User: Which surface of the target does this antibody Fv cover? The target is an anti-anti-sigma factor from Amycolatopsis.

Target sequence: MSTPFTTSLGEAPDGGRVLTLTGEIDLTNVEELRTALDLATRDVRPVTVDLTRVEYLDSSGLTSLFAYTDDHELRIVASSLLARVLNVSGLTQVADVTIVD

Starting design: VH: DVQLQESGPSLVKPSQTLSLTCSVTGDSNTNKKRSWIRKFPGNRLEYMGYVIAFDYTEYNPSLKSRISITRDTSKNQYYLDLNSVTTEDTATYYCANGPLEYWGQGTLVTVSA VL: DIVLTQSPATLSVTPGNSVSLSCRASQSVYAKFHWYQQKSHESPRLLIKFINELESGIPSRFSGSGSGTDFTLSINSVETEDFGMYFCQQHDGFTRTFGGGTKLEIK

Backbone model:
């Protein structure tokens, strides 16, 4: 049984896309994350990945986010809970990461 | 500017392992995707695979049983190992960044008895 | 795997004329489709990314278009430095694949 998490793809007011992730991301569910990222990045519009409802993100989740920073414009919005792991991984060096309360 | 440079032998015997090094300068972030591509005689290009953060790899399914891509983050280098080569593996091998925007100059590897 | 078939295999053109190079995919490709140029004794060079976005430093005589399974690279008023190989590439599937190439040569 995989760790529960949900994804939702919506539209931002500026015409970009918002991929909202909720729950915990680990090796048992990371393929669902990759599928969601594939769908979100299917066109050239900017994509915001909203991690503010993500409680846990392991190396498999980080790797998936890294994989989509090279050939697509990503913004990442996260809670302070994830700030250290995003910074230490080096993701802040390759994506526009914003930490919110 | 990012620069990539392939190095390794130009001649490998059949059944041996082909081993190449890519040295990266101008980008110290070793967690970025780092790729290998080869070009066969006759101009066919084949994406071989990549290594990325946490040593995660993805390989072309046609090579999956024979290929290994590894990295040494302290040297800002990454490596290609291709096992059990045949003459069909004769090609020019390139290293490149994730978006395939920056390519090395390429190195011809001939597999011959 | 998504197979990319380029046509024609060779295209002979007099400088100053315009050309179109075709790439057909075995199944639908969305935005992750790119064009590369490779001149003799050089490494491949990214020309156009995401179907129609010109890479920095590439002349505006190059343009890309298409959707679904049919994609086109256009060169308006070919110049002598444009001769060489052209490859399409996609990564909308899990494996990146390249077309077989079109050789652009002087007529």
């Amino acid at each position: 049984m995989s760790t529960p998490f949900t994804t939702s793809l919506g539209e931002a007011p500026d015409g970009g896309r918002v991929l909202t992730l909720t729950g915990e991301i680990d090796l048992t569910n990371v393929e669902e994350l990759r599928t969601a990222l594939d769908l979100a990045t299917r066109d050239v519009r900017p994509v915001t990945v909203d991690l503010t409802r993500v409680e846990y993100l392991d190396s498999s989740g980080l790797t998936s986010l890294f994989a989509y920073t090279d050939d697509h414009e990503l913004r990442i919005v996260a809670s302070s809970l994830l700030a250290r792991v995003l910074n230490v991984s080096g993701l802040t060096q390759v994506a526009d990461v914003t930490i919110v309360d | 500017d990012v620069q990539l440079q392939e190095s390794g032998p130009s001649l490998v015997k059949p059944s041996q392992t082909l081993s190449l090094t890519c040295s990266v300068t101008g980008d110290s972030n070793t967690n970025k995707k780092r790729s290998w591509i080869r070009k066969f005689p006759g101009n066919r290009l084949e994406y071989m695979g990549y290594v990325i953060a946490f040593d995660y790899t993805e390989y072309n399914p046609s090579l999956k049983s024979r290929i290994s891509i590894t990295r040494d983050t302290s040297k800002n280098q990454y490596y290609l190992d291709l096992n059990s080569v045949t003459t069909e593996d004769t090609a020019t091998y390139y290293c490149a960044n994730g978006p395939l925007e920056y390519w090395g100059q390429g190195t011809l590897v001939t597999v011959s008895a | 795997d998504i197979v990319l078939t380029q046509s024609p295999a060779t295209l002979s053109v007099t400088p100053g004329n315009s050309v179109s190079l075709s790439c057909r995919a075995s199944q639908s490709v969305y935005a992750k489709f790119h064009w590369y140029q490779q001149k003799s004794h050089e490494s491949p060079r990214l020309l156009i990314k995401f179907i129609n976005e010109l890479e920095s430093g590439i002349p505006s005589r190059f343009s890309g278009s298409g959707s679904g399974t049919d994609f086109t690279l256009s060169i308006n008023s070919v110049e002598t430095e444009d001769f060489g190989m052209y490859f399409c590439q996609q990564h909308d599937g899990f494996t990146r694949t390249f077309g077989g190439g079109t050789k652009l040569e002087i007529k």

Model: The heavy chain covers a largely helical patch around Phe66, reaching Arg34 and Gln93, while the light chain meets charged loops around Arg42 and Asp71. Binder residues are labelled heavy or light, and unlabelled ones belong to the target. Numbering runs sequentially along each chain, not by an antibody scheme. Every structure and binding outcome here is a computer prediction, not a measurement.

User: What do light A31E and light F50W do? Light Ala31 shares a backbone hydrogen bond with Arg42 and touches Asp43, and light Phe50 rests on Val44 and Asp71.

Model: The pair is expected to help, and this mutant becomes the working design. Light Glu31 forms a salt bridge with Arg45, and light Trp50 lies against Arg45 and Asp71. Engaging that arginine may explain the gain, though neither change can claim it alone.

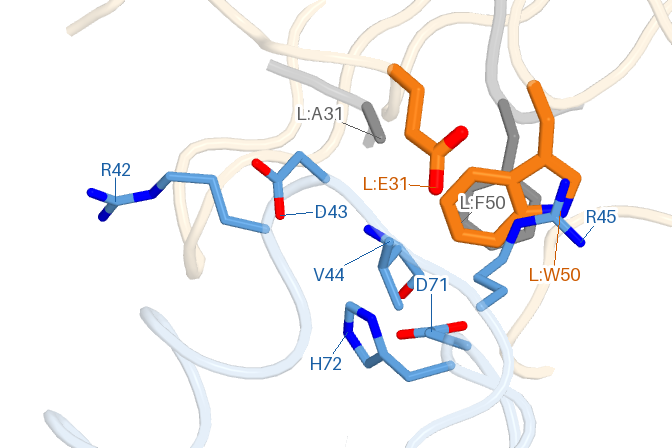
Light A31E and F50W near Arg45 and Asp71, with old side chains gray, new ones orange and target residues blue. In every panel, a dashed line is a polar contact in that particular model; the text goes by what most predictions agree on, which may be fewer bonds.

User: What about adding heavy N31F and heavy F54L? Heavy Asn31 touches Phe66 and hydrogen-bonds to the Ser89 backbone, while heavy Phe54 sits against Ser59, Leu62 and Phe66.

Model: These are expected to help too, so both join the working design. Heavy Phe31 rests on Gln93, and heavy Leu54 only grazes Val88 and Ser89. Heavy Lys33 gains hydrogen bonds to the Phe66 and Thr69 backbones. The smaller leucine may let the heavy loops settle differently.

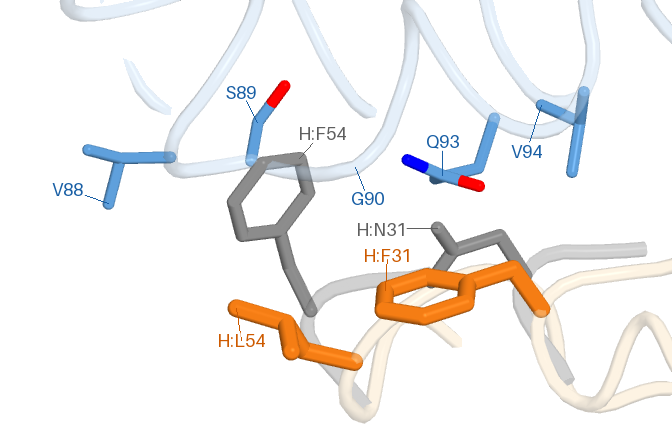
Heavy F54L and N31F near Ser89 and Gln93, with the old binder laid onto the new pose.

User: And heavy G98N with light H91R? Heavy Gly98 skims Asp70 and Asp71, and light His91 hydrogen-bonds to His72.

Model: They are expected to hurt, so the working design stands. Heavy Asn98 hydrogen-bonds to Asp70 and light Arg91 pairs with Glu73, but heavy Lys33 loses its bonds to the Phe66 and Thr69 backbones. Larger side chains may crowd this acidic loop despite suitable chemistry.

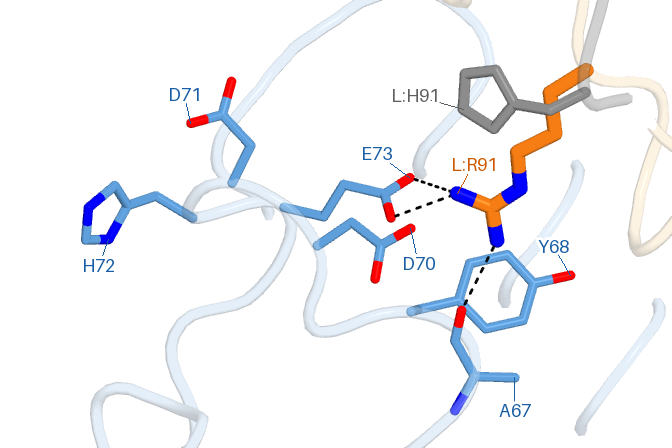
Light H91R beside Asp71, His72 and Glu73.

User: How do heavy F31N, light K32R and light W50F fare? Heavy Phe31 touches Gln93 and light Trp50 touches Arg45. Light Lys32 salt-bridges Asp38, hydrogen-bonds to Thr41 and lies along Arg42.

Model: This mutant is expected to hurt badly. Heavy Asn31 hydrogen-bonds to Gln93, and light Phe50 just brushes Asp71. Light Arg32 keeps the Asp38 bridge but loses Thr41 and brings its charge close to Arg42, a plausible source of repulsion.

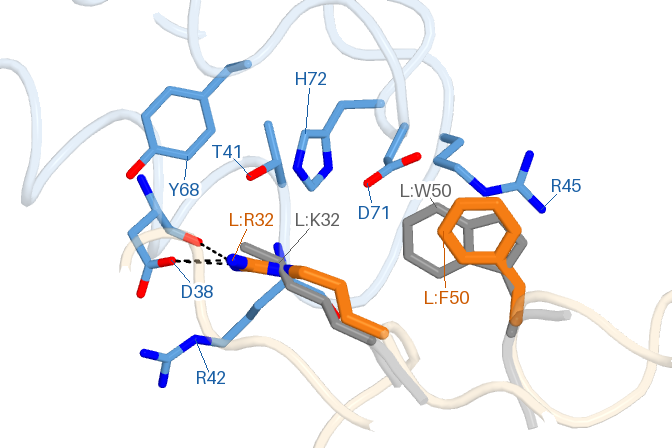
Light K32R and W50F near Asp38, Arg42 and Arg45.

User: Take heavy L54D with light Y30R. Heavy Leu54 lightly meets Val88 and Ser89, and light Tyr30 lies against Arg42 and hydrogen-bonds to it.

Model: Expect them to hurt severely. The prediction finds no reliable placement for the binder, so there are no contacts to read. An arginine facing Arg42 and an aspartate beside an uncharged patch could both be costly.

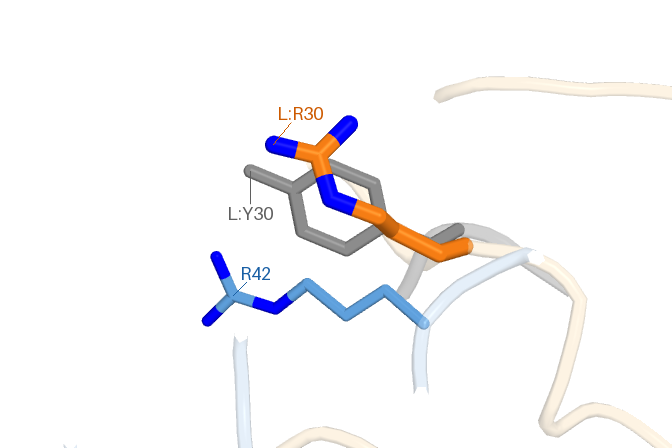
Light Y30R near Arg42, with the mutant laid onto the earlier design's pose.

User: What happens with heavy I52N and light W50F? Heavy Ile52 nestles against Phe66, Thr69 and Val94, and light Trp50 rests on Arg45.

Model: The combination is expected to hurt greatly, and again no trustworthy pose emerges. Polar asparagine is probably a poor substitute for isoleucine against this mostly hydrophobic spot.

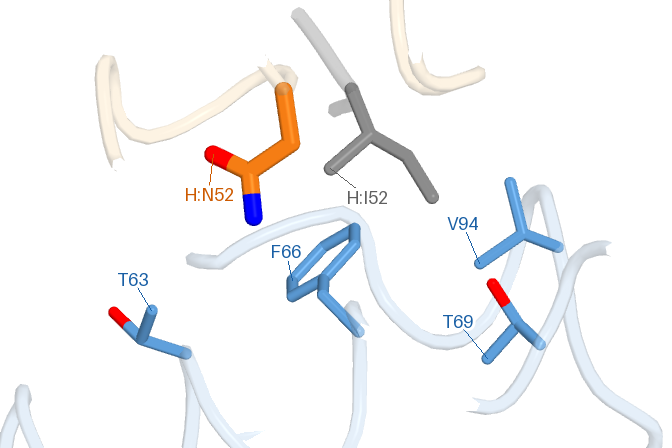
Heavy I52N beside Phe66, Thr69 and Val94.

User: Suppose it is heavy I52L, with light K32N and light R96N. Heavy Ile52 has those same partners, light Lys32 holds Asp38, Thr41 and Arg42, and light Arg96 salt-bridges Asp71.

Model: Together they are expected to hurt a great deal. Heavy Leu52 keeps only Phe66, light Asn32 hardly reaches Arg42 and His72, and light Asn96 has no stable partner. Losing the salt bridges probably matters, and leucine's different branching may fit less well.

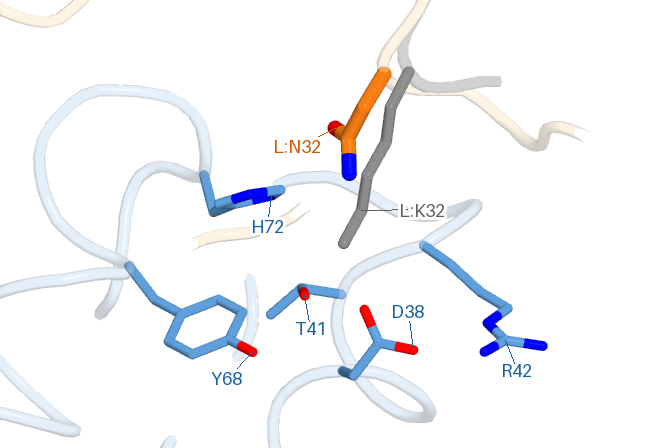
Light K32N near Asp38, Thr41 and Arg42.

User: How about light Y30D and light F94Y? Light Tyr30 engages Arg42, and light Phe94 leans on Arg34.

Model: The modelled binding is badly hurt. Light Asp30 touches Arg42 and hydrogen-bonds to the Asp43 backbone, but sits near Asp43's negative charge. Light Tyr94 makes no lasting contact. Repulsion and the lost packing on Arg34 may both contribute.

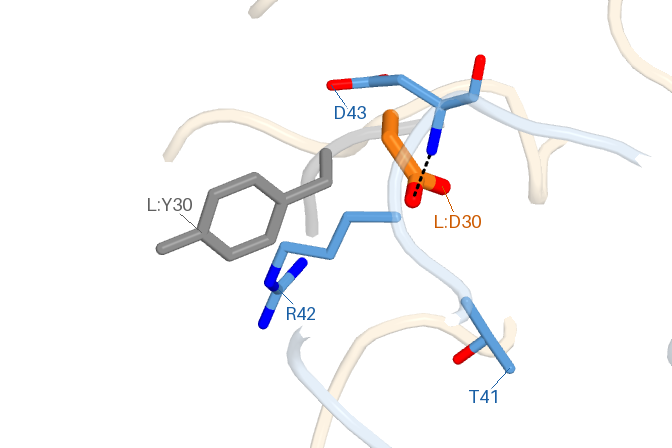
Light Y30D beside Arg42 and Asp43.

User: What of heavy L54Y and light R96W? Heavy Leu54 grazes Val88 and Ser89, and light Arg96 pairs with Asp71.

Model: These are expected to hurt substantially, and the binder shifts. Heavy Tyr54 meets Phe66 and hydrogen-bonds to the Ser89 backbone, while light Trp96 finds no consistent contact. The added packing apparently cannot offset the lost charge pair, or the bulk itself displaces the binder.

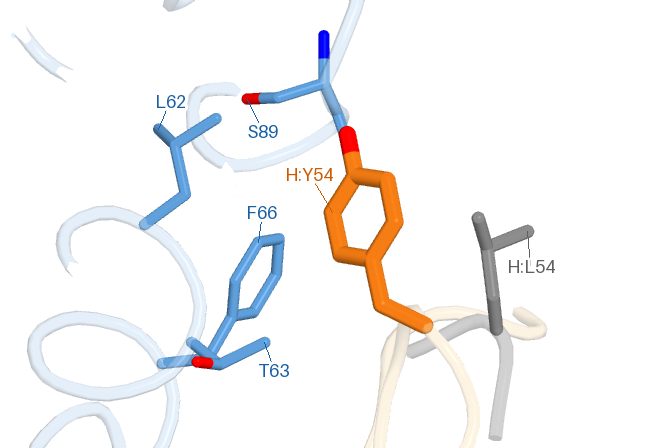
Heavy L54Y near Phe66 and Ser89, with the old binder laid onto the new pose.

User: And heavy P99Q with light Y30P? Heavy Pro99 sits against Asp70 and Asp71, and light Tyr30 against Arg42.

Model: The prediction is that they hurt, with the pose moving. Heavy Gln99 hydrogen-bonds to the Asp70 backbone but leaves Asp71, and light Pro30 touches Arg42 without a hydrogen bond. Removing one proline and adding another may reshape both loops.

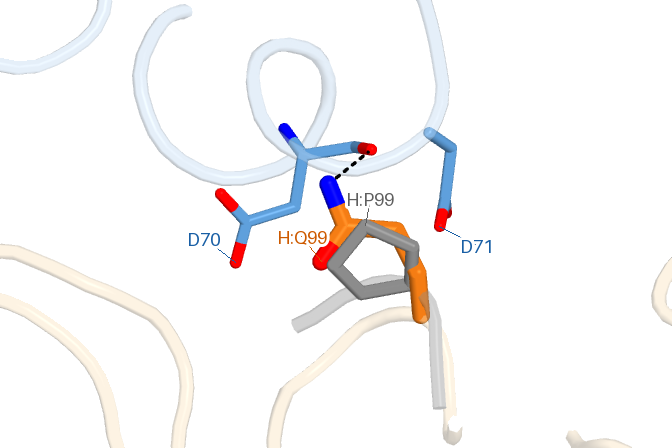
Heavy P99Q beside Asp70 and Asp71.

User: Consider heavy F31H, light G93E and light R96F. Heavy Phe31 rests on Gln93, light Gly93 skims Asp38, and light Arg96 bridges to Asp71.

Model: This set is expected to hurt. Heavy His31 touches Gly90 and hydrogen-bonds to Gln93. Light Glu93 hydrogen-bonds to Tyr68 but approaches the like-charged Asp38, and light Phe96 has no dependable contact. Poorer charge matching probably outweighs the new bonds.

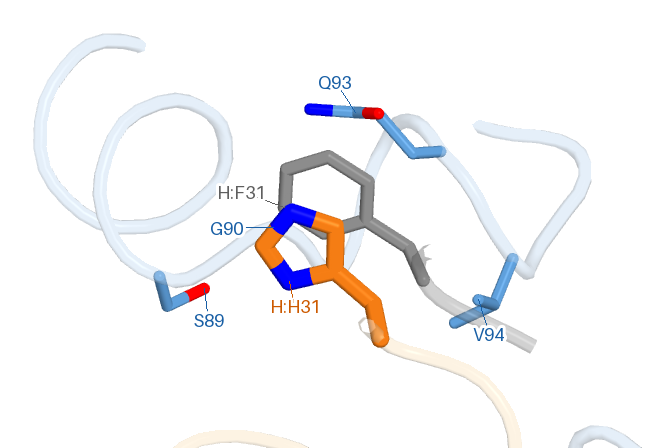
Heavy F31H near Gly90 and Gln93.

User: What follows from heavy E58L and light Y30Q? Heavy Glu58 salt-bridges Arg34 and touches Thr63, and light Tyr30 hydrogen-bonds to Arg42.

Model: They are expected to hurt considerably. Heavy Leu58 loses steady contact with the target, and light Gln30 merely rests on Arg42. Each arginine loses a polar partner, which likely explains the drop.

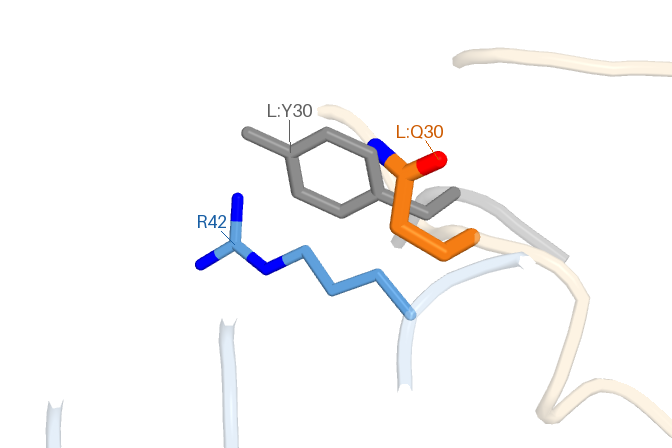
Light Y30Q beside Arg42.

User: How do heavy F31G and heavy I52F do? Heavy Phe31 covers Gln93, and heavy Ile52 meets Phe66, Thr69 and Val94.

Model: They are expected to hurt so much that no convincing pose remains. Glycine removes a packing surface, and phenylalanine may be too large for the isoleucine's space.

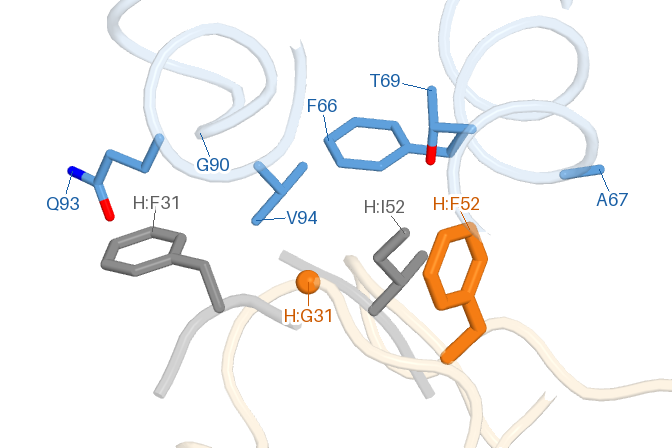
Heavy I52F and F31G near Phe66, Gln93 and Val94.

User: What about heavy Y56R and light E31H? Heavy Tyr56 lies across Leu62, Thr63, Phe66 and Ser89. In the working design, light Glu31 shares a backbone hydrogen bond with Arg42 and touches Asp43.

Model: This mutant is expected to hurt. Light His31 spreads along the loop from Thr41 to Arg45. Heavy Arg56 hydrogen-bonds to Ser59 and Thr63 but gives up Leu62, Phe66 and Ser89, suggesting that polar bonds poorly replace a ring on that patch.

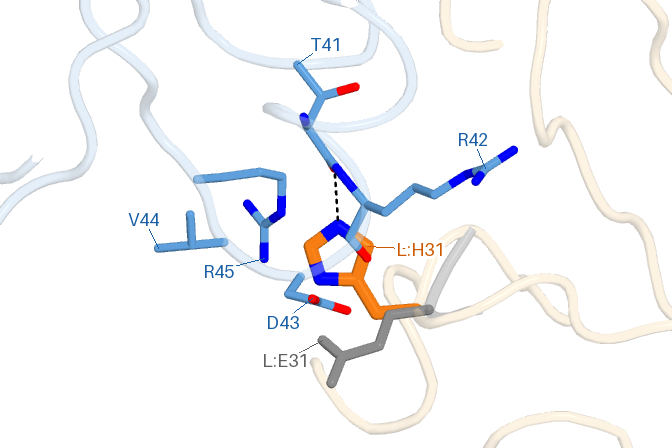
Light E31H along the stretch from Thr41 to Arg45.

User: And heavy P99G with light W50F? Heavy Pro99 contacts Asp70 and Asp71, and light Trp50 contacts Arg45.

Model: Here the changes are expected to hurt sharply, and the binder moves. Heavy Gly99 scarcely reaches the aspartates, while light Phe50 settles on Val44. Glycine may leave the heavy loop too flexible and too thin to hold its place.

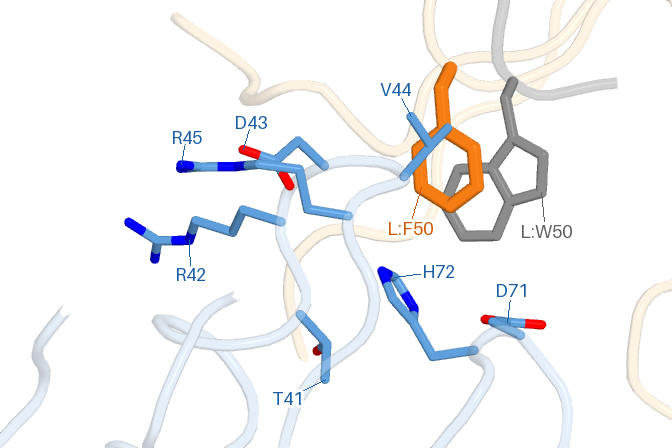
Light W50F near Val44, Arg45 and Asp71.

User: What do heavy A53G, heavy Y56F and light W50F do? Heavy Ala53 touches Phe66 and Gly90, heavy Tyr56 covers Leu62, Thr63, Phe66 and Ser89, and light Trp50 rests on Arg45.

Model: They are expected to help, making this the working design. Heavy Phe56 keeps the tyrosine's partners and adds Ser59, and light Phe50 sits on Val44. Heavy Gly53 makes little contact, but heavy Leu54 gains a backbone hydrogen bond with Ser89. Dropping a methyl and a hydroxyl may let this loop lie closer.

Light W50F also appears in mutants that fare badly, so their other changes look more responsible. Heavy Lys33 loses its bonds to the Phe66 and Thr69 backbones here too, so those seem dispensable.

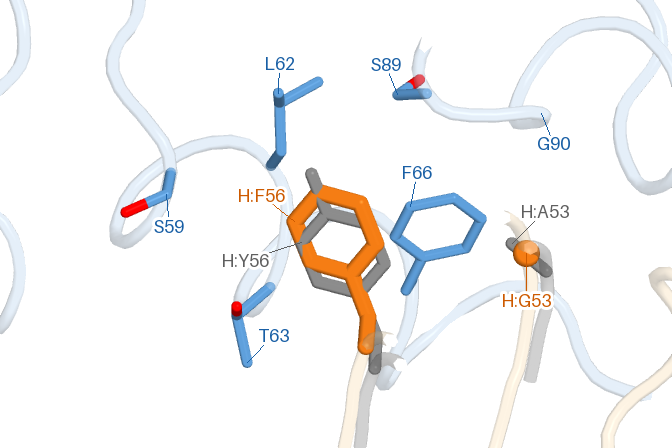
Heavy Y56F and A53G near Leu62, Phe66 and Ser89.

User: Which design is best overall?

Model: That last mutant, predicted to bind far better than the start, with a confidently modelled interface. It carries heavy N31F, A53G, F54L and Y56F plus light A31E, with light Phe50 restored.

Final design: VH: DVQLQESGPSLVKPSQTLSLTCSVTGDSNTFKKRSWIRKFPGNRLEYMGYVIGLDFTEYNPSLKSRISITRDTSKNQYYLDLNSVTTEDTATYYCANGPLEYWGQGTLVTVSA VL: DIVLTQSPATLSVTPGNSVSLSCRASQSVYEKFHWYQQKSHESPRLLIKFINELESGIPSRFSGSGSGTDFTLSINSVETEDFGMYFCQQHDGFTRTFGGGTKLEIK

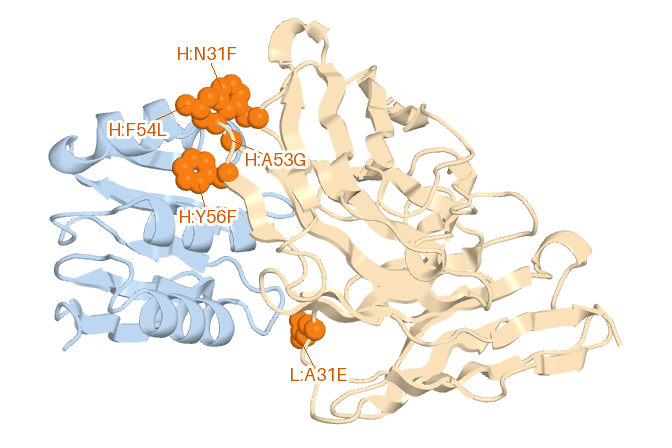
The final complex, with the target pale blue, the binder pale orange and side chains that differ from the start as orange spheres.

User: So what does this target want from a binder?

Model: Since changes always come in groups, each preference is an inference. The predictions favor snug hydrophobic packing on the helical patch: heavy Ile52 against Phe66 and Val94, heavy Phe56 across Leu62, Thr63 and Phe66, and heavy Phe31 on Gly90 and Gln93. Heavy Gly53 and Leu54 suit a close approach to Ser89.

Around that patch they favor matched charges, with heavy Glu58 facing Arg34, and heavy Lys33, light Arg96 and the rigid heavy Pro99 meeting Asp70 and Asp71. Light Tyr30, Glu31 and Lys32 hold the stretch from Thr41 to Val44, and light position 50 accepts phenylalanine or tryptophan.

They disfavor replacing heavy Ile52, putting charges on the hydrophobic patch, removing the salt bridges, and adding like charges beside Asp38, Arg42 or Asp43.